# Side-chain changes in a minibinder against a mycobilin-producing heme oxygenase

A tryptophan, the only one in the site, lay among the helical residues that bordered a largely hydrophobic stretch of sheet on the target, heme oxygenase (mycobilin-producing). A 78-residue minibinder met this surface mainly through its second and fourth helices. All structures and binding effects were computed rather than measured, and may be mistaken.

Target sequence: MPVVKINAIEVPADAGPELEKRFAHRAHAVENSPGFLGFQLLRPVRGEDRYFVVTHWESDEAFQAWANGPAKEAHAGHRANPVATGASLLEFEVVLDVASTDQAG

Starting binder: GKEEVEKEVEKMKKALIGKSEKEQFKIVLKLYDFIVDEGVKFSDVYEKVKKTFKELEKELGKMAKQYLYILEALSQFH

Structure prediction before any mutation:
């Protein structure tokens, strides 16, 4: 089942461009991970004040494999990609996915 | 290397105290830039960084966790 993982980040006033620049410079690094489906950095406009770092995965297992890394690193308490826990990490299953398509190319 | 990054983390710890959140955020982003420039994997210095922000909770309140989250999120792409 596809999943969405969102890191919600509080960013001080006027600091958004500096954050966005760093994400833009590095965004391609994750795209080769098995089961990775997409990445979006969301700038808040209304109703939410935090930036959302959104990743899409084919499964929770794909996300966990990427976050934990090779098994021998994970069992030592280390992670290849440390991720936030608790309120900062929002986790969802995709139960309905409808693409908007006007014309086939 | 790792030793240089850990020294820079201690430097950041001192630099964050007494600053506005805007100034603190810039200092945290400079640490990220330093880690990238040193070619060090974030996972190799993560425990030092996490411990440092835990020590800073008294001075920074909730923002100590937010700054750690920023570094974690950026490192996903490093």
């Amino acid at each position: 089942m596809p999943v969405v993982k969102i890191n919600a980040i509080e960013v001080p006033a006027d600091a958004g461009p500096e954050l966005e620049k760093r994400f833009a410079h590095r965004a391609h690094a994750v795209e080769n991970s098995p089961g990775f489906l997409g990445f979006q950095l969301l700038r808040p406009v209304r109703g939410e004040d935090r930036y959302f770092v959104v990743t899409h995965w084919e499964s929770d297992e794909a996300f966990q494999a990427w976050a934990n890394g090779p098994a021998k690193e994970a069992h030592a308490g280390h992670r290849a990609n440390p991720v936030a826990t608790g309120a900062s990490l929002l986790e969802f299953e995709v139960v309905l996915d409808v693409a908007s398509t006007d014309q086939a190319g | 290397g790792k030793e240089e990054v850990e020294k820079e983390v201690e430097k950041m710890k001192k630099a964050l105290i007494g600053k506005s959140e805007k100034e603190q955020f810039k200092i945290v982003l400079k640490l990220y830039d330093f880690i990238v420039d040193e070619g060090v994997k974030f996972s190799d210095v993560y425990e030092k960084v996490k411990k440092t922000f835990k020590e800073l909770e008294k001075e920074l309140g909730k923002m100590a966790k937010q700054y750690l989250y920023i570094l974690e999120a950026l490192s996903q792409f490093h």

Each step changed the running best, initially the starting binder, and changes were carried forward only where stated.

## Helix 2 and the target's helical edge

Step 1 made Leu29Trp, replacing a leucine that rested against target Glu18 and Arg22. The modeled complex suggested looser binding than the running best. The variant could not be placed with confidence, so crowding by the larger ring remained only a possible explanation.

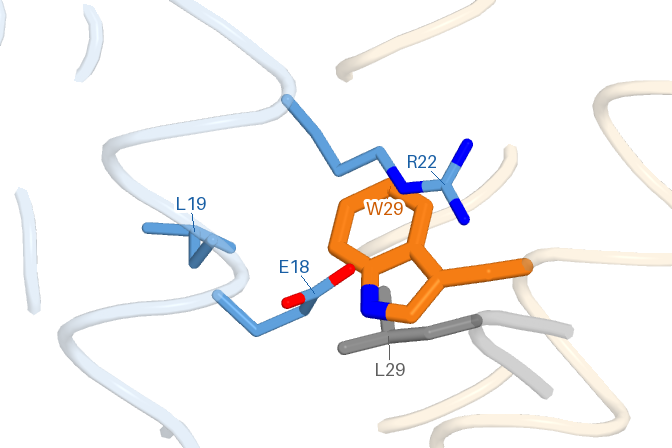
Leu29Trp, with the old side chain gray, the new one orange, and target Glu18, Leu19 and Arg22 blue. Here and below, any dashes link polar atoms that lie close in one sampled model; the text counts only contacts that most of the models share.

## Helix 4 and the hydrophobic floor

Step 2 combined Met63Arg/Gln76Met. Met63 had grazed target Glu10, and Gln76 had lain against target Trp66 and Val83. The variant's predicted affinity rose above the running best, and both changes were kept. Met76 added target Val53, while Arg63 found no steady partner. Methionine plausibly suited this nonpolar patch better, although its effect was not isolated.

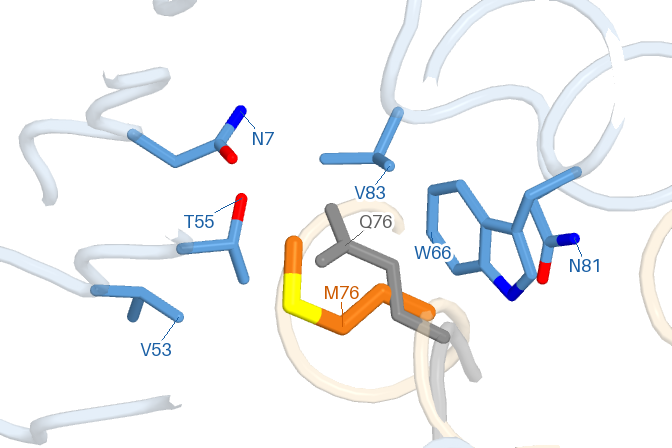
Gln76Met with target Val53, Trp66 and Val83.

Step 3 made Ala73Phe/Leu74Ile. Ala73 had only brushed target Asn7, Ile9, Phe23, Val53 and Val83, while Leu74 had met target Leu19 and Phe23. With the pair in place, the target was predicted to be engaged less well. Phe73 pressed on the alanine's neighbors, Ile74 lost target Leu19, and the binder shifted, perhaps to accommodate an oversized ring.

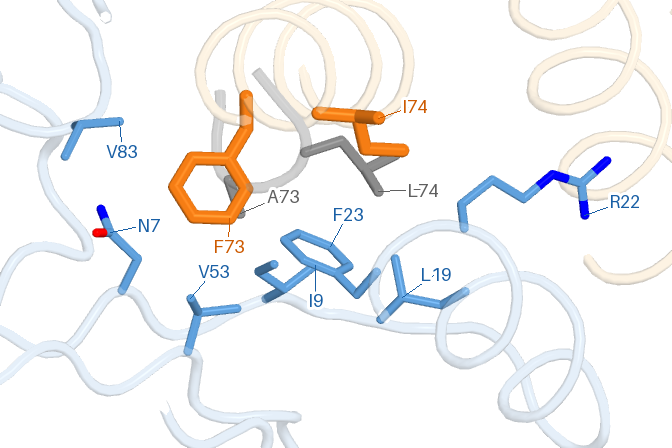
Ala73Phe/Leu74Ile with target Ile9, Leu19, Phe23 and Val53.

Step 4 changed the same loosely fitted alanine alone, as Ala73Val. In predicted binding this was an improvement, and it became the running best. Val73 settled against target Asn7, Ile9 and Val53, suggesting that a small branched side chain filled the space above the sheet without crowding it.

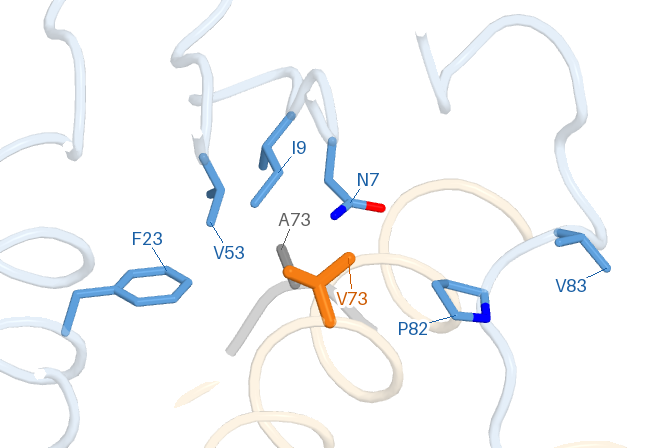
Ala73Val with target Asn7, Ile9 and Val53.

Step 5 introduced Tyr69Lys/Met76Lys. Tyr69 had hydrogen-bonded to target Asn7 and leaned on Ser88, and Met76 had touched target Trp66 and Ala67. The prediction marked the pair as probably looser than the running best. Lys69 hydrogen-bonded to target Asn7 and Ser88, and Lys76 to the backbone of target Ala67. These bonds may not have repaid the cost of drawing charged groups out of water.

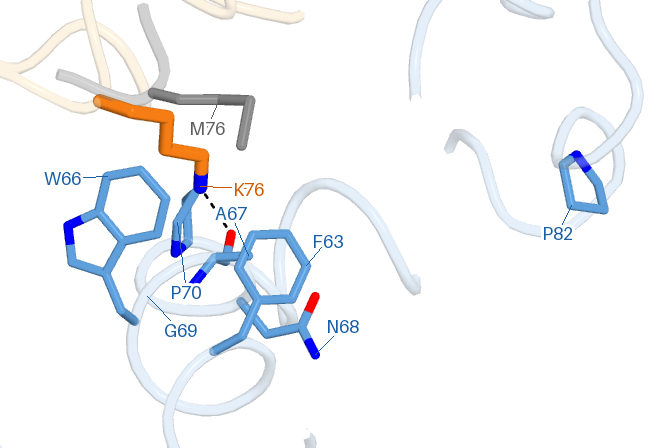
Met76Lys with target Trp66, Ala67 and Pro82.

## The rim and the charged edge

Step 6 made Lys41Tyr/Ser43His. Lys41, in a binder loop, had formed a salt bridge with target Glu73, whereas Ser43 in helix 3 had no lasting contact. With these swapped in, predicted binding ended up much like that of the running best. Neither new residue held on to the target, so the lost bridge probably contributed little.

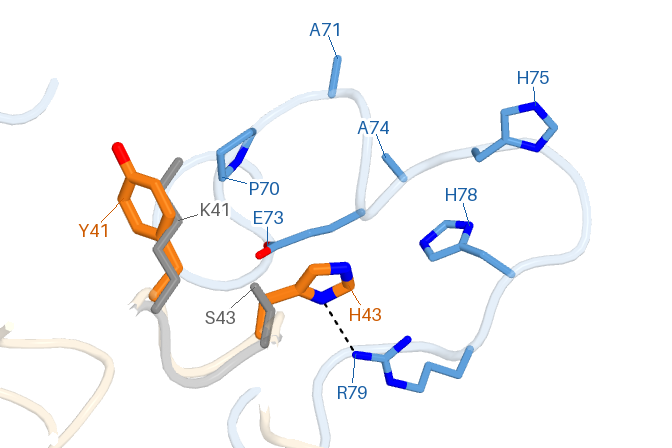
Lys41Tyr/Ser43His with target Glu73, Ala74 and His75.

Step 7 paired Asp33Leu/Tyr69Val, replacing the salt-bridge partner of target Arg22 and the hydrogen-bond partner of target Asn7. The modeled complex suggested much looser binding. Leu33 still touched the arginine but could not offset its charge, and Val69 scarcely reached target Ser88. Losing both polar interactions likely explained the large drop, though their shares could not be separated.

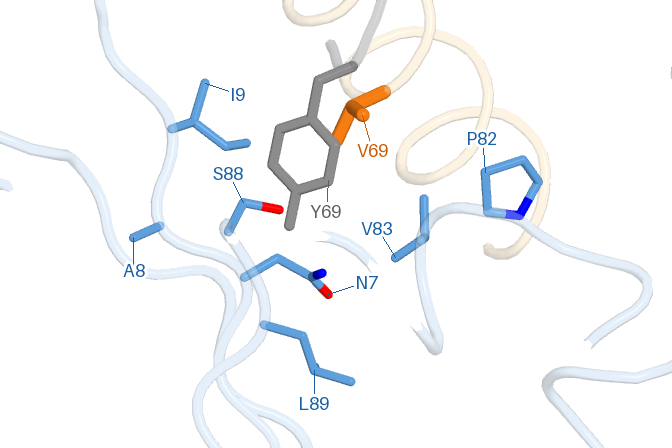
Tyr69Val with target Asn7, Val83 and Ser88.

Step 8 placed Lys26Phe/Val36Asp in helix 2, where Lys26 had rested on target Glu18 and Val36 had skimmed target Arg26. Predicted affinity stayed about level with the running best. Phe26 covered target Ala15 and Glu18, and Asp36 formed a salt bridge with target Arg26. The added contacts brought no evident gain, possibly because water competed for the charged pair.

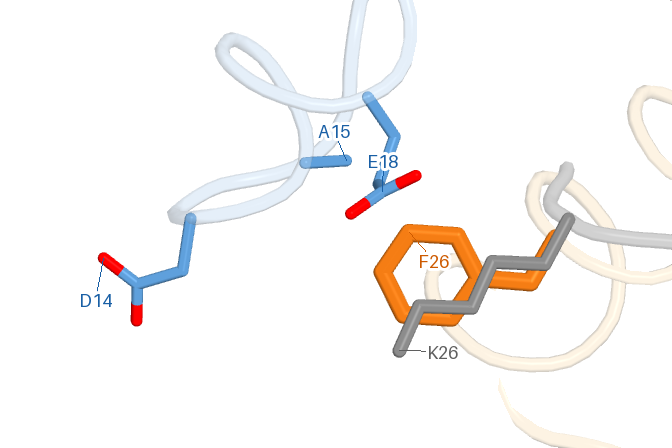
Lys26Phe with target Asp14, Ala15 and Glu18.

Step 9 made Lys22Ala/Tyr46Arg. Binder Lys22 had lain against target Asp14, and Tyr46 in helix 3 had grazed target Arg79. With both in place, the modeled target was engaged about as well as before. Ala22 only brushed target Pro12, and Arg46 target Asn81, consistent with peripheral positions that carried little of the interface.

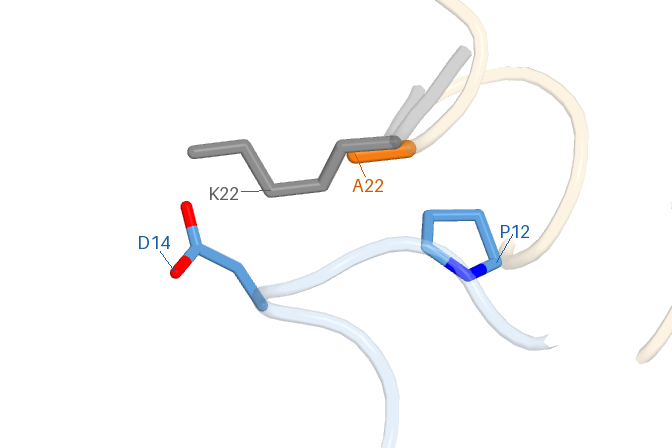
Lys22Ala with target Pro12 and Asp14.

Step 10 combined Val36Tyr/Tyr69Asn. Val36 had just reached target Arg26, while Tyr69 had engaged target Asn7 and Ser88. In predicted binding this was a setback from the running best. Tyr36 lay against target Arg26, and Asn69 hydrogen-bonded to target Ser88 but not Asn7. As in steps 5 and 7, removal of the tyrosine ring may have contributed.

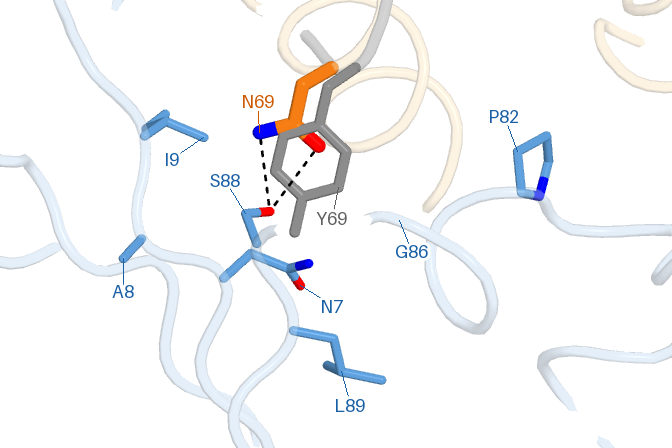
Tyr69Asn with target Asn7 and Ser88.

Step 11 made Lys26Asp/Asp33Met, changing the residues that met target Glu18 and Arg22, respectively. The computation flagged this variant as probably looser. Asp26 kept little contact with the glutamate, and Met33 touched the arginine without a salt bridge. Loss of that bridge was a likely cause, echoing step 7, although placing an acid near target Glu18 could also have hurt.

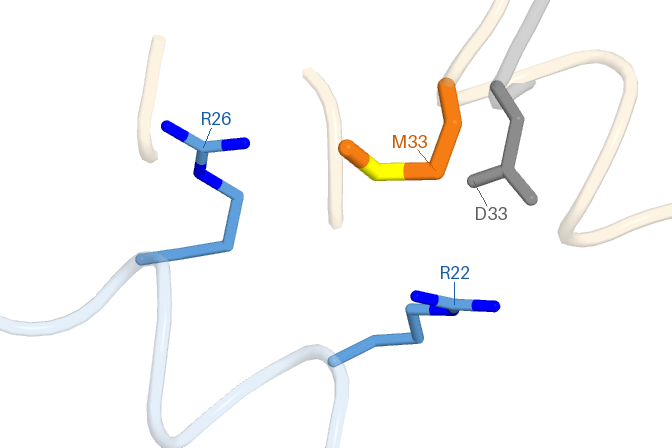
Asp33Met with target Arg22 and Arg26.

Step 12 made Glu72Leu in helix 4, where the glutamate had rested on target Pro82. After the swap, the binder was predicted to bind about like the running best. Leu72 only skimmed target Pro82 and Val83, so it apparently buried too little surface to benefit from being hydrophobic.

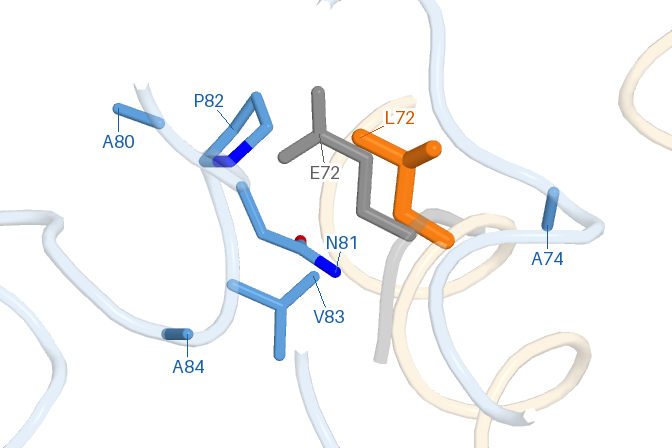
Glu72Leu with target Pro82 and Val83.

Step 13 introduced Leu29Arg/Ser43Asn. Leu29 had sat against target Glu18 and Arg22, and Ser43 had lacked a steady partner. The modeled complex suggested far weaker binding. Asn43 touched target Glu73, and Arg29 gained a salt bridge to target Glu18 but brought its positive charge close to target Arg22. Repulsion and loss of the leucine's compact fit probably outweighed the bridge.

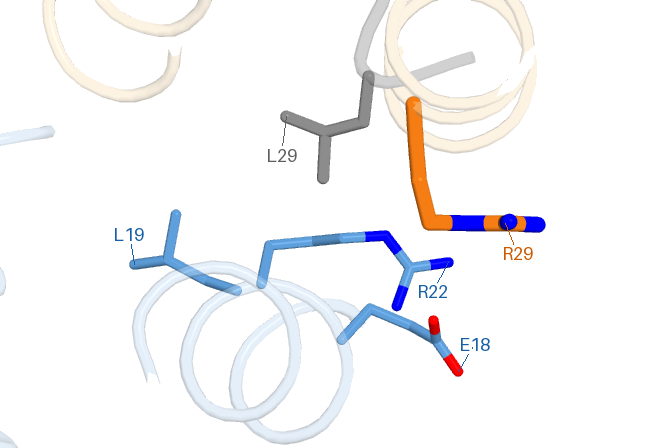
Leu29Arg with target Glu18, Leu19 and Arg22.

## The hydrophobic floor and its borders

Step 14 made Val73Tyr/Met76Gln. Val73 had contacted target Asn7, Ile9 and Val53, and Met76 target Trp66 and Ala67. Predicted affinity sank below the running best. Tyr73 hydrogen-bonded to target Asn7 and spread to Phe23 and Val83, while Gln76 met target Trp66, Ala71 and Val83. Binder Phe77, however, lost target Val53 and Thr55. The new ring may have displaced it, and the more polar glutamine may have added to the cost.

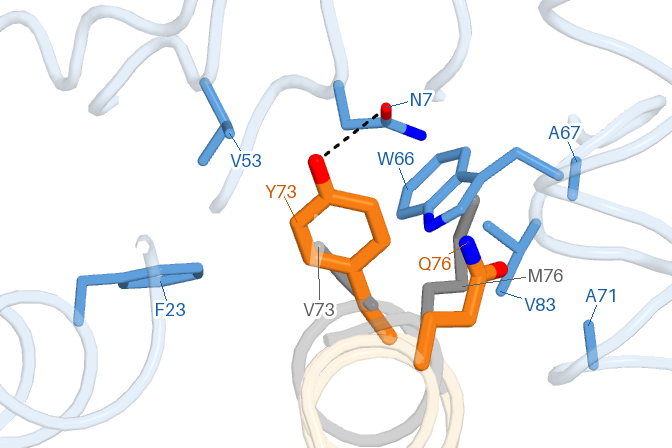
Val73Tyr/Met76Gln with target Asn7, Phe23, Val53 and Trp66.

Step 15 paired Asp44Glu/Met76Phe. Asp44 in helix 3 had made no stable contact, and Met76 had lain on target Trp66 and Ala67. With these changes, the target was expected to be engaged about equally well. Glu44 stayed free, while Phe76 also reached target Ala71, His75 and Val83. The patch seemed to accept a larger nonpolar group without rewarding it.

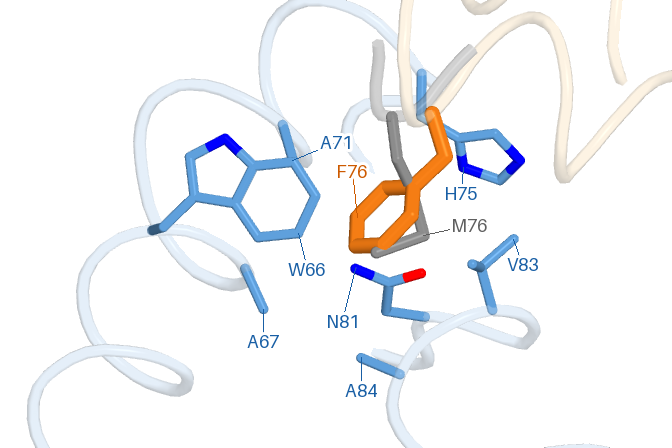
Met76Phe with target Trp66, Ala67, Ala71 and His75.

Step 16 made Lys26Leu/Ile70Val, at residues that had rested on target Glu18 and Ile9, respectively. In predicted binding the pair improved on the running best and was kept. Leu26 stayed against target Glu18, and Val70 only brushed target Ile9 and Leu19. Elsewhere, binder Leu29 gained target Leu19, and binder Tyr69 and Val73 gained target Val83. Closer seating of these residues may have explained the gain, which could not be assigned to either change.

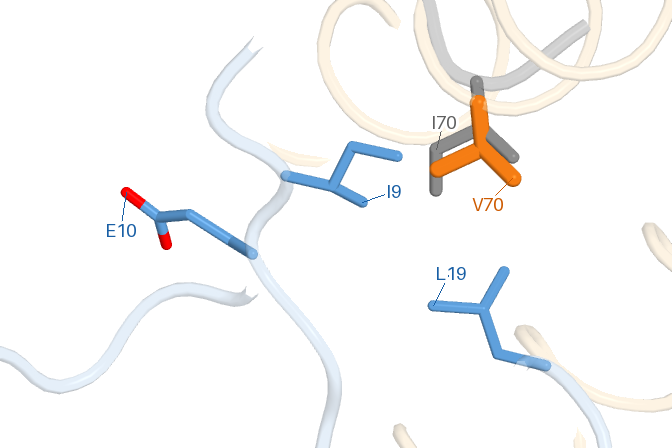
Ile70Val with target Ile9, Glu10 and Leu19.

## The interface as a whole

The best design overall came from step 16 and carried Lys26Leu/Met63Arg/Ile70Val/Ala73Val/Gln76Met. Its predicted binding was far better than that of the start. The interface was modeled with confidence and included a salt bridge from binder Arg63 to target Glu10.

Final binder: GKEEVEKEVEKMKKALIGKSEKEQFLIVLKLYDFIVDEGVKFSDVYEKVKKTFKELEKELGKRAKQYLYVLEVLSMFH

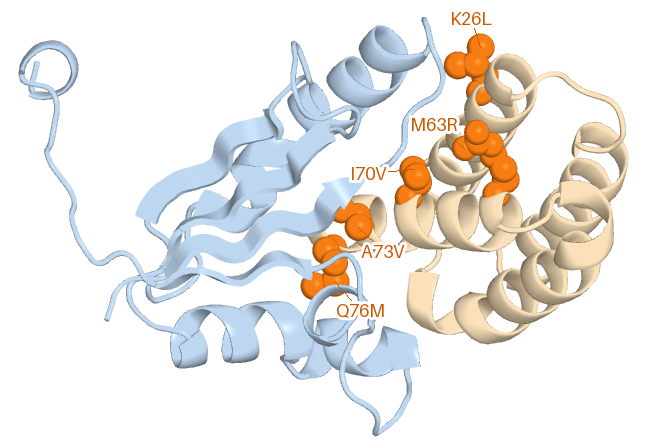
The final complex, with the target pale blue, the binder pale orange and side chains that differ from the start as orange spheres.

The predictions favored a closely fitted hydrophobic face on helix 4. Binder Phe77, never varied, lay among target Phe23, Val30, Phe39, Val53 and Trp66. Beside it, position 73 did best with valine, the only gain traced to a single change, and position 76 suited methionine or phenylalanine against target Trp66. On helix 2, the unchanged Phe25 covered target Val11, Pro12, Ala15 and Leu19, and leucine was preferred at position 29. Binder Leu26 and Val70 were favored as a pair.

Around this core, the predictions favored binder Asp33 opposite target Arg22 and binder Tyr69 opposite target Asn7, although each was replaced only alongside another change. Changes at binder positions 22, 41, 44, 46 and 72 made little difference. The predictions disfavored tryptophan at position 29 and, on the evidence of paired changes, arginine at 29, an aromatic ring at 73, and lysine or glutamine at 76, even where these added contacts.